# An antibody interface on the ribosomal silencing factor RsfS

A tryptophan on a β-strand was the landmark of this site on RsfS, a bacterial ribosomal silencing factor. Around it lay aromatic helical residues, a tyrosine-bearing loop, and strands mixing hydrophobic and acidic side chains. All structures and binding effects described here were computed, and none was measured at the bench.

Target: MTNSPAVPESIKIVIDTLKDKKVENLVVLDVTGLVPYTDYFIIGSGNSSTHVQTLADSVAKLIKIPNVGGVRIESDQSANWILIDGGDFVLHMFQPKARKFYNLEDLWEDAKTVEV

Starting antibody Fv: VH: EVQLVESGGGLVQPGGSLRLSCAASGFNSHRLYDNWVRQAPGKGLEWVGEIEFDLDDYTTHYAESVKGRFTISRDDSKNSLYLQMNSLKTEDTAVYYCARRPDPSRFVPIVGNKDLPWGQGTTVTVSS VL: DIVMTQTPLSLSVTPGQPASISCKSSQSLLILFGLNALNWVLQKPGQSPQRLIYEASFRTSGVPDRFSGSGSGTDFTLKISRVEAEDVGVYYCMQEKDGMTFGQGTKLEIK

Predicted complex (target, then binder):
């Protein structure tokens, strides 16, 4: 049926975790060969600062990032936009107003959208 | 495709004022910081200033040579950047470019030149 | 402000020979993901500036592989392995960590 390549199991687990936590408007972009530091962008929305934080925390637990000067999670004070460097992916979790404002997806018109 | 088009250049006497515009097409610029860069005849590229975006706030920064005389503003509804130049001096004579750069703290990397264009420039001449 | 210092300011090169340009920043240009906010920009005669190299070492689309960038932190280098006539112009290093500030430029000419 579908001709889309399967995503790595690690990416699928992140996607499933986000869906279980009711992420909104999830978009996964295959950026392999487009950027030097990751393979996937995972972009989603939470409906409140608390929801965005819960979504981000759930993903952070999956990747077990060492706490050594190498910060892999960035957030503004109000959790409008949380970024997680997962190595093979970068998570971008937004509140809806911030997602519309920053509009990151426009930069990646050459990336393949992964069906989720 | 992304394009930046500068306009509003011209001949002005010292002490005069001029307003430059930079119209962007192709994508929303909120994920990128807008800059003005200039090049005097026969000289190198010189940063003039920038406007940084955050969800609830705008911050401007200026080169010391223009501080207090130039003002950068943006109209998000028109996807346009402006440079108001007051108290113009002969040393302000240059080609003025608008340009964009990513926010390094929330970086979404640039894919080649198509996502971060330079405009063609607009010429400002300040002379008696 | 981050000050960019570029050497040499002028190069005259026989076609087919290599060229090398050095750039130093007054502050570290390291950013997230272990990247450096350092670009190399070429302005060909009569043209607008164009980005050759981004993040210190990655070529923009359409740039020949004879161009290479290297370095990290405060010290960066652009190399052209075999200079061609179309490479003439002024080369700038440019930082994007805080504003967009430029080195003085290196004028490349063919002997």
């Amino acid at each position: 049926m579908t001709n889309s390549p399967a995503v790595p199991e690690s990416i699928k687990i992140v996607i499933d975790t986000l869906k279980d936590k009711k992420v909104e408007n999830l978009v996964v972009l295959d950026v392999t060969g487009l950027v030097p530091y990751t393979d996937y962008f995972i972009i989603g929305s939470g409906n409140s600062s608390t929801h965005v934080q819960t979504l981000a925390d759930s993903v952070a637990k999956l990747i077990k990032i060492p706490n050594v000067g190498g910060v892999r999670i960035e957030s503004d004070q109000s959790a409008n936009w949380i970024l997680i460097d997962g190595g093979d992916f970068v998570l971008h979790m937004f509140q809806p107003k911030a997602r519309k404002f920053y509009n990151l997806e426009d930069l990646w018109e050459d990336a393949k959208t992964v069906e989720v | 495709e992304v394009q930046l088009v500068e306009s509003g250049g011209g001949l002005v006497q010292p002490g005069g004022s001029l307003r430059l515009s930079c119209a962007a097409s192709g994508f929303n610029s909120h994920r990128l910081y807008d800059n003005w860069v200039r090049q005097a005849p026969g000289k190198g590229l010189e940063w003039v200033g920038e406007i940084e975006f955050d969800l609830d706030d705008y911050t401007t920064h200026y080169a010391e040579s223009v501080k207090g005389r130039f003002t950068i503003s943006r109209d998000d509804s028109k996807n346009s950047l402006y440079l108001q130049m007051n108290s113009l001096k002969t040393e302000d004579t240059a080609v003025y470019y608008c340009a964009r750069r990513p926010d390094p703290s929330r970086f979404v990397p640039i894919v080649g030149n198509k996502d971060l264009p330079w405009g063609q420039g607009t010429t400002v001449t300040v002379s008696s | 402000d981050i000050v960019m210092t570029q050497t040499p300011l002028s190069l005259s090169v026989t076609p087919g020979q290599p060229a090398s340009i050095s750039c130093k920043s007054s502050q570290s240009l390291l950013i997230l993901f272990g990247l450096n906010a350092l670009n190399w920009v070429l302005q060909k005669p009569g043209q607008s500036p164009q980005r050759l190299i981004y993040e210190a070492s990655f070529r923009t689309s359409g740039v020949p592989d004879r161009f290479s960038g290297s370095g990290s932190g405060t010290d960066f280098t652009l190399k052209i392995s075999r200079v061609e006539a179309e490479d003439v112009g002024v080369y700038y290093c440019m930082q994007e960590k805080d504003g967009m500030t430029f080195g003085q430029g290196t004028k490349l000419e063919i002997k």

Numbering ran sequentially along each chain. Residues marked VH or VL belonged to the antibody, and all others to RsfS. Initially, CDR-H1 and CDR-H2 met Phe101, CDR-H3 reached Trp81, and VL lay against Pro36, Tyr37 and the strands.

## The helical face around Phe101

The first mutant carried methionine in place of VH Phe27, phenylalanine in place of VH Leu55, tyrosine in place of VH Phe107 and isoleucine in place of VL Leu32. Predicted affinity increased greatly, making it the running best. VH Phe55 kept leucine's contacts with Asn80, Lys97, Ala98 and Phe101, adding packing and a backbone hydrogen bond to Tyr102, while VH Met27 reached Leu107. A ring plausibly suited this aromatic patch, although no edit was tested alone.

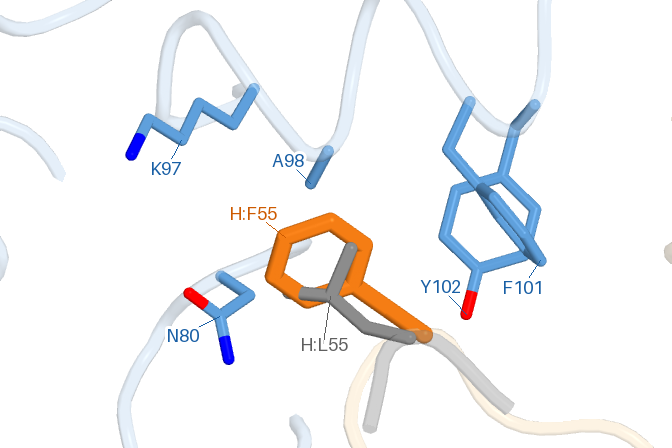
Phenylalanine (orange) in place of VH Leu55 (gray), with target residues including Phe101 and Tyr102 (blue). In every panel, a dashed line is a polar contact in that particular model; some don't hold up in repeat predictions, and the text doesn't count them.

Onto that design went methionine in place of each of VH His30, VH Phe55 and VH Gly112, and valine in place of VH Arg106. This mutant was predicted to bind far more weakly. The antibody shifted, VH Met30 lost histidine's hydrogen bond to the Phe101 backbone, and VH Met55 retained only Ala98 and Phe101. Flexible chains may have covered this face less well than rings.

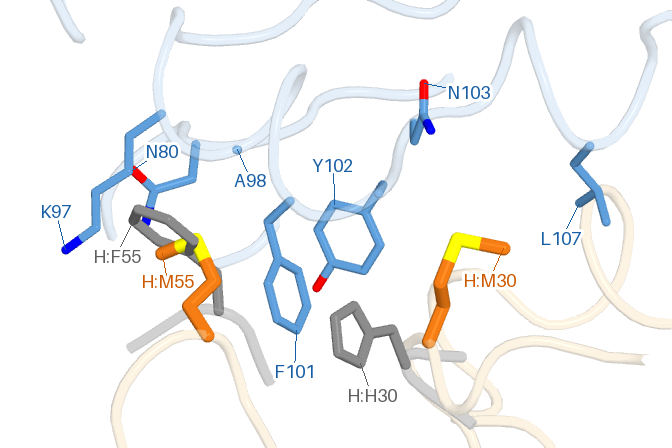
Methionine in place of VH Phe55 and VH His30, with Ala98, Phe101 and Tyr102.

Next came tryptophan in place of both VH Asp54 and VH Ile110, histidine in place of VH Asp56 and methionine in place of VH Arg106. Predicted affinity decreased sharply. VH Asp56 had hydrogen-bonded to Asn80, VH Arg106 had rested on Trp81 and Leu83, and VH Ile110 on Leu107. The mutant could not be placed reliably, leaving the cause unknown.

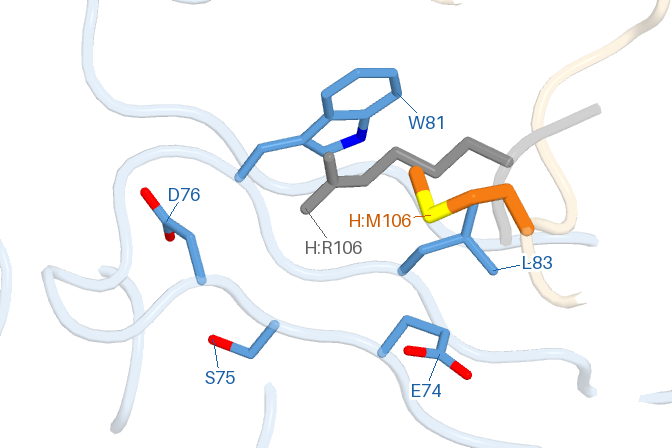
Methionine in place of VH Arg106, with Glu74, Trp81 and Leu83.

Phenylalanine in place of VH Asp54, glutamate in place of VH Phe55, isoleucine in place of VH Arg106 and leucine in place of VH Val108 were predicted to destabilize the complex severely. No dependable structure emerged, but putting a charge where a ring had met Phe101 and Tyr102 was a plausible cost.

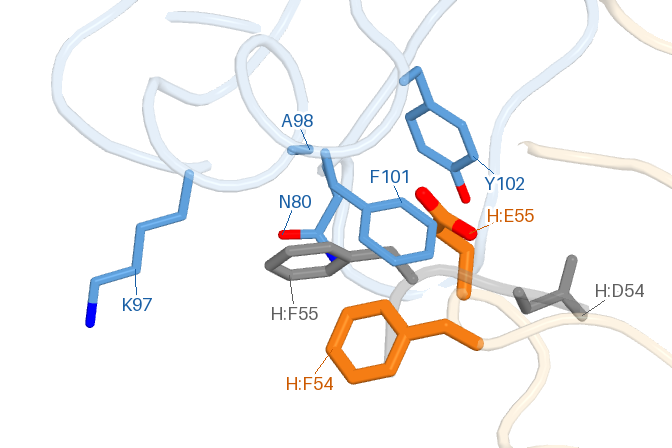
Glutamate in place of VH Phe55 and phenylalanine in place of VH Asp54, overlaid on the earlier pose with Phe101 and Tyr102.

With tyrosine in place of VH His30, leucine in place of both VH Asp54 and VL Phe58, and methionine in place of VH Val108, the antibody was predicted to bind much more weakly. The replaced side chains had engaged Phe101, Pro36 and Tyr37, but the new arrangement was too uncertain to interpret.

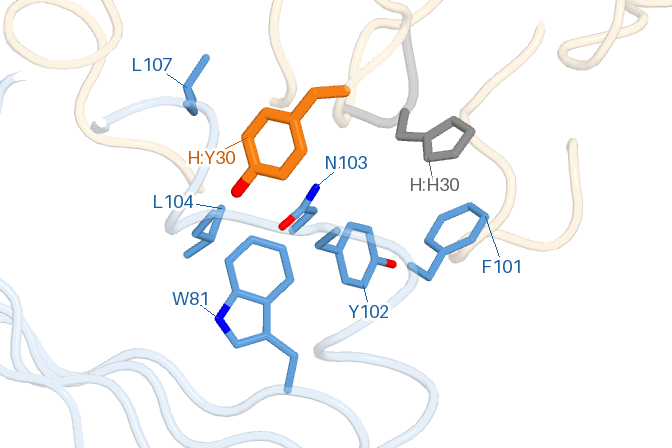
Tyrosine in place of VH His30, overlaid on the earlier pose with Phe101 and Tyr102.

## The VH loops from Tyr37 to Tyr102

Another mutant combined glycine in place of VH Asp56, leucine in place of VH Ser105, tyrosine in place of VH Val108 and alanine in place of VH Gly112. Its predicted affinity decreased steeply. The running best had used these positions to reach Asn80, Glu74 and Tyr37; without a trustworthy model, the fate of those contacts was unclear.

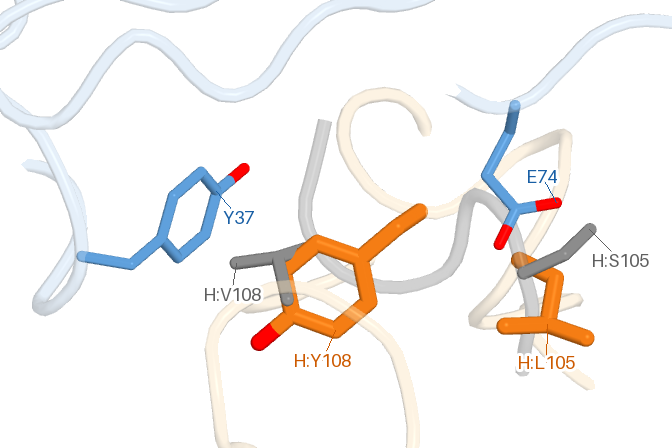
Tyrosine in place of VH Val108 and leucine in place of VH Ser105, with Tyr37 and Glu74.

Valine in place of VH Met27, histidine in place of VH Phe55, lysine in place of VH Arg106 and isoleucine in place of VH Val111 were predicted to destabilize the complex greatly. The antibody moved, VH His55 merely grazed Ser78 and Asn80, and VH Val27 and VH Lys106 held no lasting contact. Histidine's smaller, more polar ring was perhaps a poor substitute for phenylalanine's.

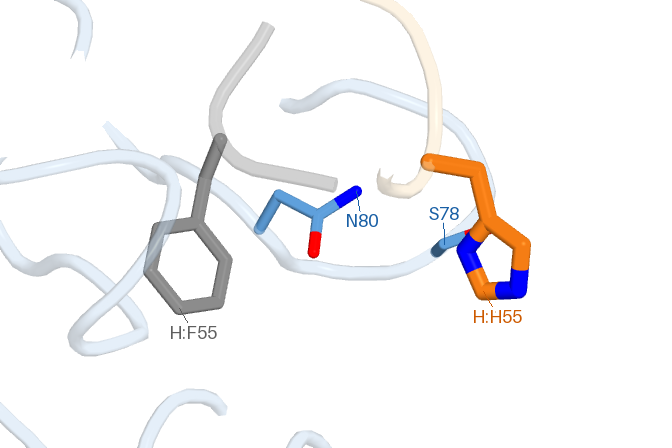
Histidine in place of VH Phe55, with Ser78 and Asn80, the old binder overlaid on the new pose.

Within CDR-H3, a mutant had leucine in place of each of VH Ser105, VH Arg106 and VH Ile110, and phenylalanine in place of VH Val108. It was predicted to bind more weakly. VH Phe108 extended beyond Tyr37 to Val35 and Pro36, but the pose changed, VH Leu110 only skimmed Leu107, and VH Asp56 lost its bond to Asn80. Extra hydrophobic contact apparently did not compensate.

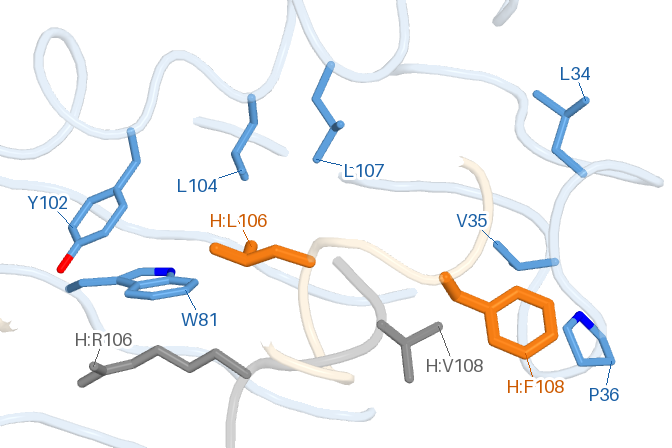
Phenylalanine in place of VH Val108 and leucine in place of VH Arg106, with Pro36 and Trp81, the old binder overlaid on the new pose.

Then came asparagine in place of VH Ser105, phenylalanine in place of VH Pro109, leucine in place of VH Ile110 and valine in place of VL Ile32. Predicted affinity decreased greatly. VH Phe109 gained Trp81, His92 and Leu104, whereas VH Leu110 left Leu107 and the Asn80 hydrogen bond disappeared. These mixed changes did not explain so large a drop.

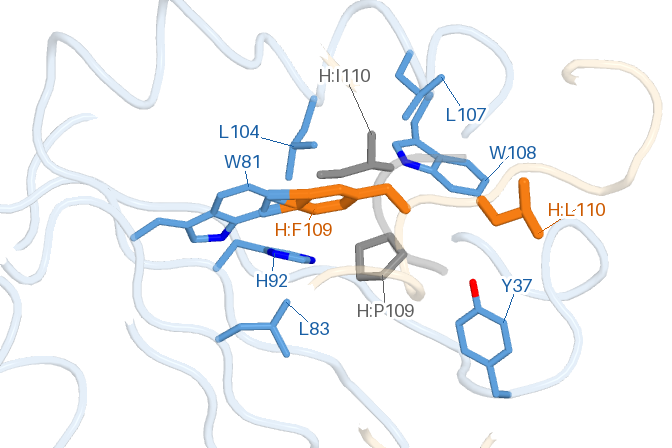
Phenylalanine in place of VH Pro109 and leucine in place of VH Ile110, with Trp81, His92 and Leu107.

Leucine in place of VH Arg31, glutamine in place of VH Glu52, asparagine in place of VH Phe53 and proline in place of VH Asp103 were predicted to stabilize the complex, and all were carried into the new running best. These positions had made little or no contact. In a shifted pose, VH Leu31 lay against Phe101, Tyr102 and Leu107, VH Asn53 touched Phe101 and hydrogen-bonded to Tyr102, and VH Pro103 also met Tyr102. Shedding charges may have let the loops settle onto this largely nonpolar surface.

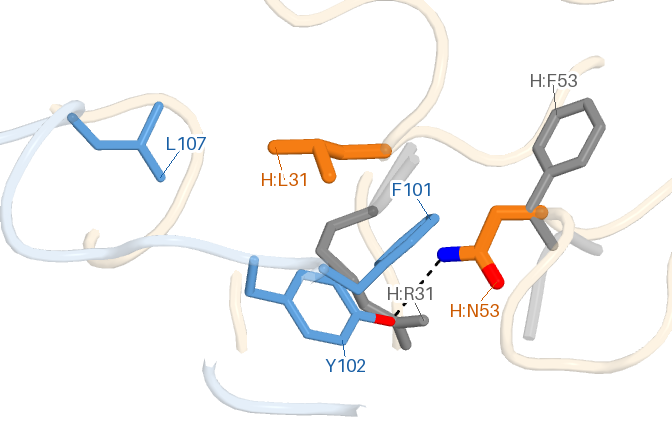
Leucine in place of VH Arg31 and asparagine in place of VH Phe53, with Phe101, Tyr102 and Leu107, the old binder overlaid on the new pose.

## The strands around Trp81

This running best received aspartate in place of both VH Phe55 and VL Ile32, asparagine in place of VH Ser105 and isoleucine in place of VL Phe58. The mutant was predicted to bind far more weakly and had no reliable pose. VL Ile32 had by now spread across Val71 to Glu74 and Leu83 to Asp85, so aspartate there risked both lost packing and repulsion from the target's acids.

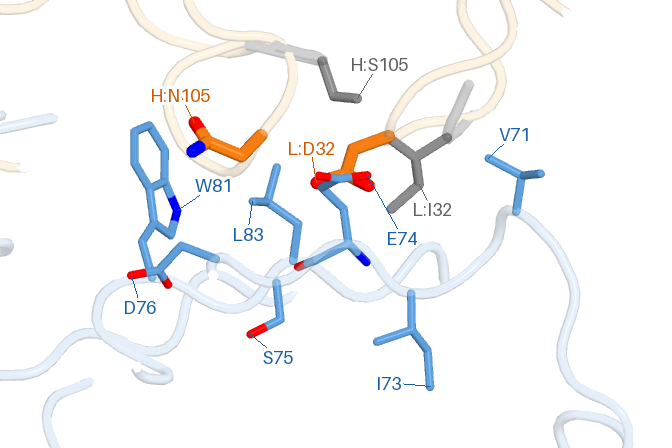
Aspartate in place of VL Ile32 and asparagine in place of VH Ser105, overlaid on the earlier pose with Val71, Glu74 and Leu83.

With methionine in place of both VH Arg106 and VH Gly112, valine in place of VH Pro109 and tryptophan in place of VL Phe33, predicted affinity decreased sharply. VL Trp33 gained hydrogen bonds to Val71 and Asp85 but left Leu83. Arginine's bond to the Trp81 backbone vanished, and neither VH Val109 nor VH Ile110 covered Trp81, losses that may have outweighed the gains.

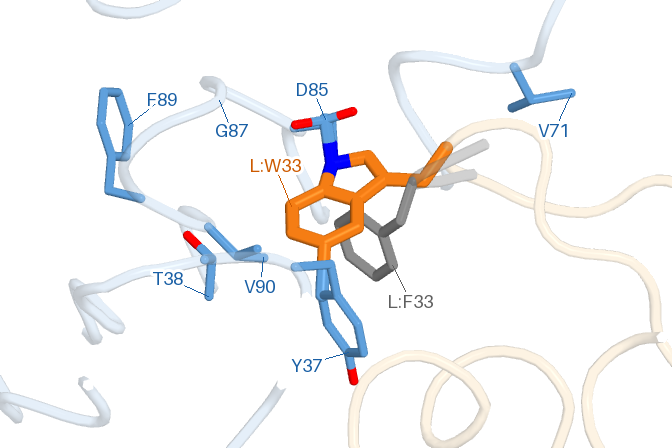
Tryptophan in place of VL Phe33, with Tyr37, Val71 and Asp85.

Phenylalanine in place of VH Leu31, leucine in place of VH Arg106, aspartate in place of VH Gly112 and valine in place of VL Phe58 were predicted to destabilize the complex markedly. VH Phe31 kept leucine's partners, but the shorter VL Val58 missed Pro36, VH Pro103 left Tyr102 and VH Pro109 left Trp81. The damage seemed spread across the interface.

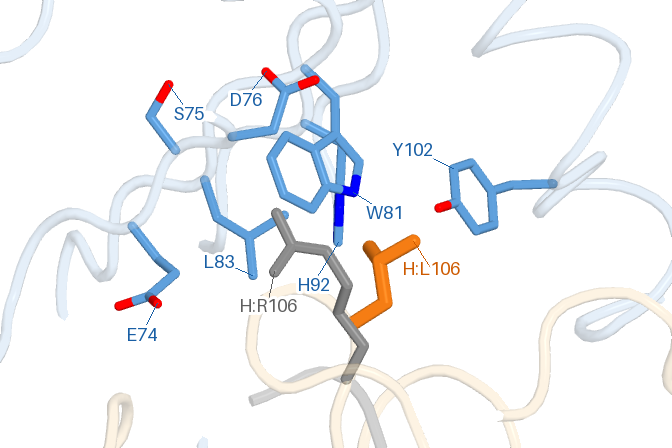
Leucine in place of VH Arg106, with Trp81, Leu83 and Tyr102.

Glycine in place of VH Ser105, leucine in place of both VH Arg106 and VL Ile32, and arginine in place of VL Ile31 left predicted affinity about unchanged, and the running best stood. VL Leu32 preserved most of the strand contacts, and VH Leu106 still lay on Trp81 without the backbone bond. Serine's hydrogen bond to Glu74 was lost, but VH Tyr107 supplied another. The arginine therefore appeared replaceable in this setting.

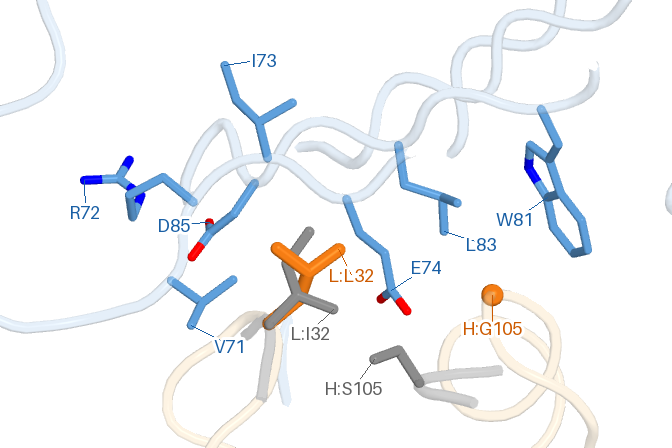
Leucine in place of VL Ile32 and glycine in place of VH Ser105, with Val71, Glu74 and Leu83.

A further mutant had isoleucine in place of VH Arg106, tryptophan in place of VH Ile110, asparagine in place of VL Ile32 and tyrosine in place of VL Phe58. It was predicted to bind much more weakly. The antibody shifted, VH Trp110 met Leu107 instead of Trp81 and Tyr102, and VL Asn32 traded broad packing for a hydrogen bond to Glu74, probably an unfavorable exchange.

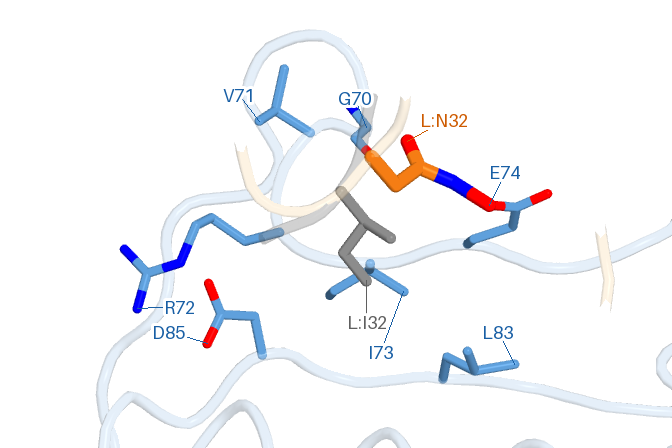
Asparagine in place of VL Ile32, with Val71, Glu74 and Leu83.

## The whole interface

The overall best design carried VH Met27, VH Phe55, VH Tyr107 and VL Ile32 from the first mutant, plus VH Leu31, VH Gln52, VH Asn53 and VH Pro103. It was predicted to bind far more tightly than the starting antibody.

Final design: VH: EVQLVESGGGLVQPGGSLRLSCAASGMNSHLLYDNWVRQAPGKGLEWVGEIQNDFDDYTTHYAESVKGRFTISRDDSKNSLYLQMNSLKTEDTAVYYCARRPPPSRYVPIVGNKDLPWGQGTTVTVSS VL: DIVMTQTPLSLSVTPGQPASISCKSSQSLLIIFGLNALNWVLQKPGQSPQRLIYEASFRTSGVPDRFSGSGSGTDFTLKISRVEAEDVGVYYCMQEKDGMTFGQGTKLEIK

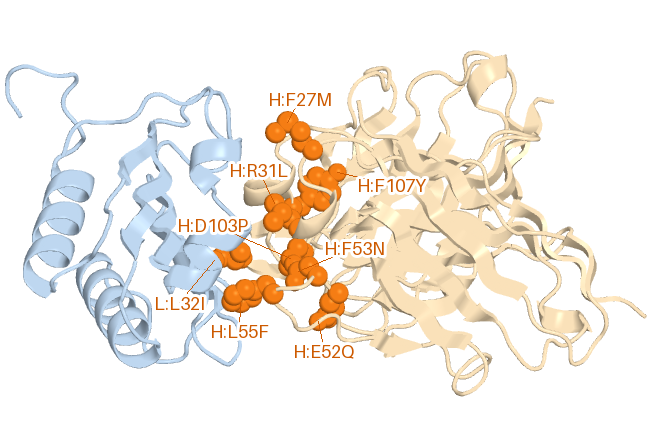
The final complex, with RsfS pale blue, the antibody pale orange and side chains differing from the start as orange spheres.

Because edits came in groups, preferences at single positions remained inferences. Around Phe101 and Tyr102, the predictions favored a nonpolar ring at VH 55, leucine at VH 31, a neutral hydrogen-bonding side chain at VH 53 and proline at VH 103. They favored covering Trp81 with VH Pro109, VH Ile110 and arginine, or possibly leucine, at VH 106. Across the strands and the Tyr37 loop, they favored isoleucine or leucine at VL 32, phenylalanine at VL 33 and VL 58, compact valine at VH 108, and a hydrogen-bond donor for Glu74.

The predictions argued against acidic or polar side chains at VH 55 and VL 32, bulky hydrophobic ones at VH 54, and anything larger than glycine at VH 112. Mutants that gained new contacts while giving up established packing usually had lower predicted affinity.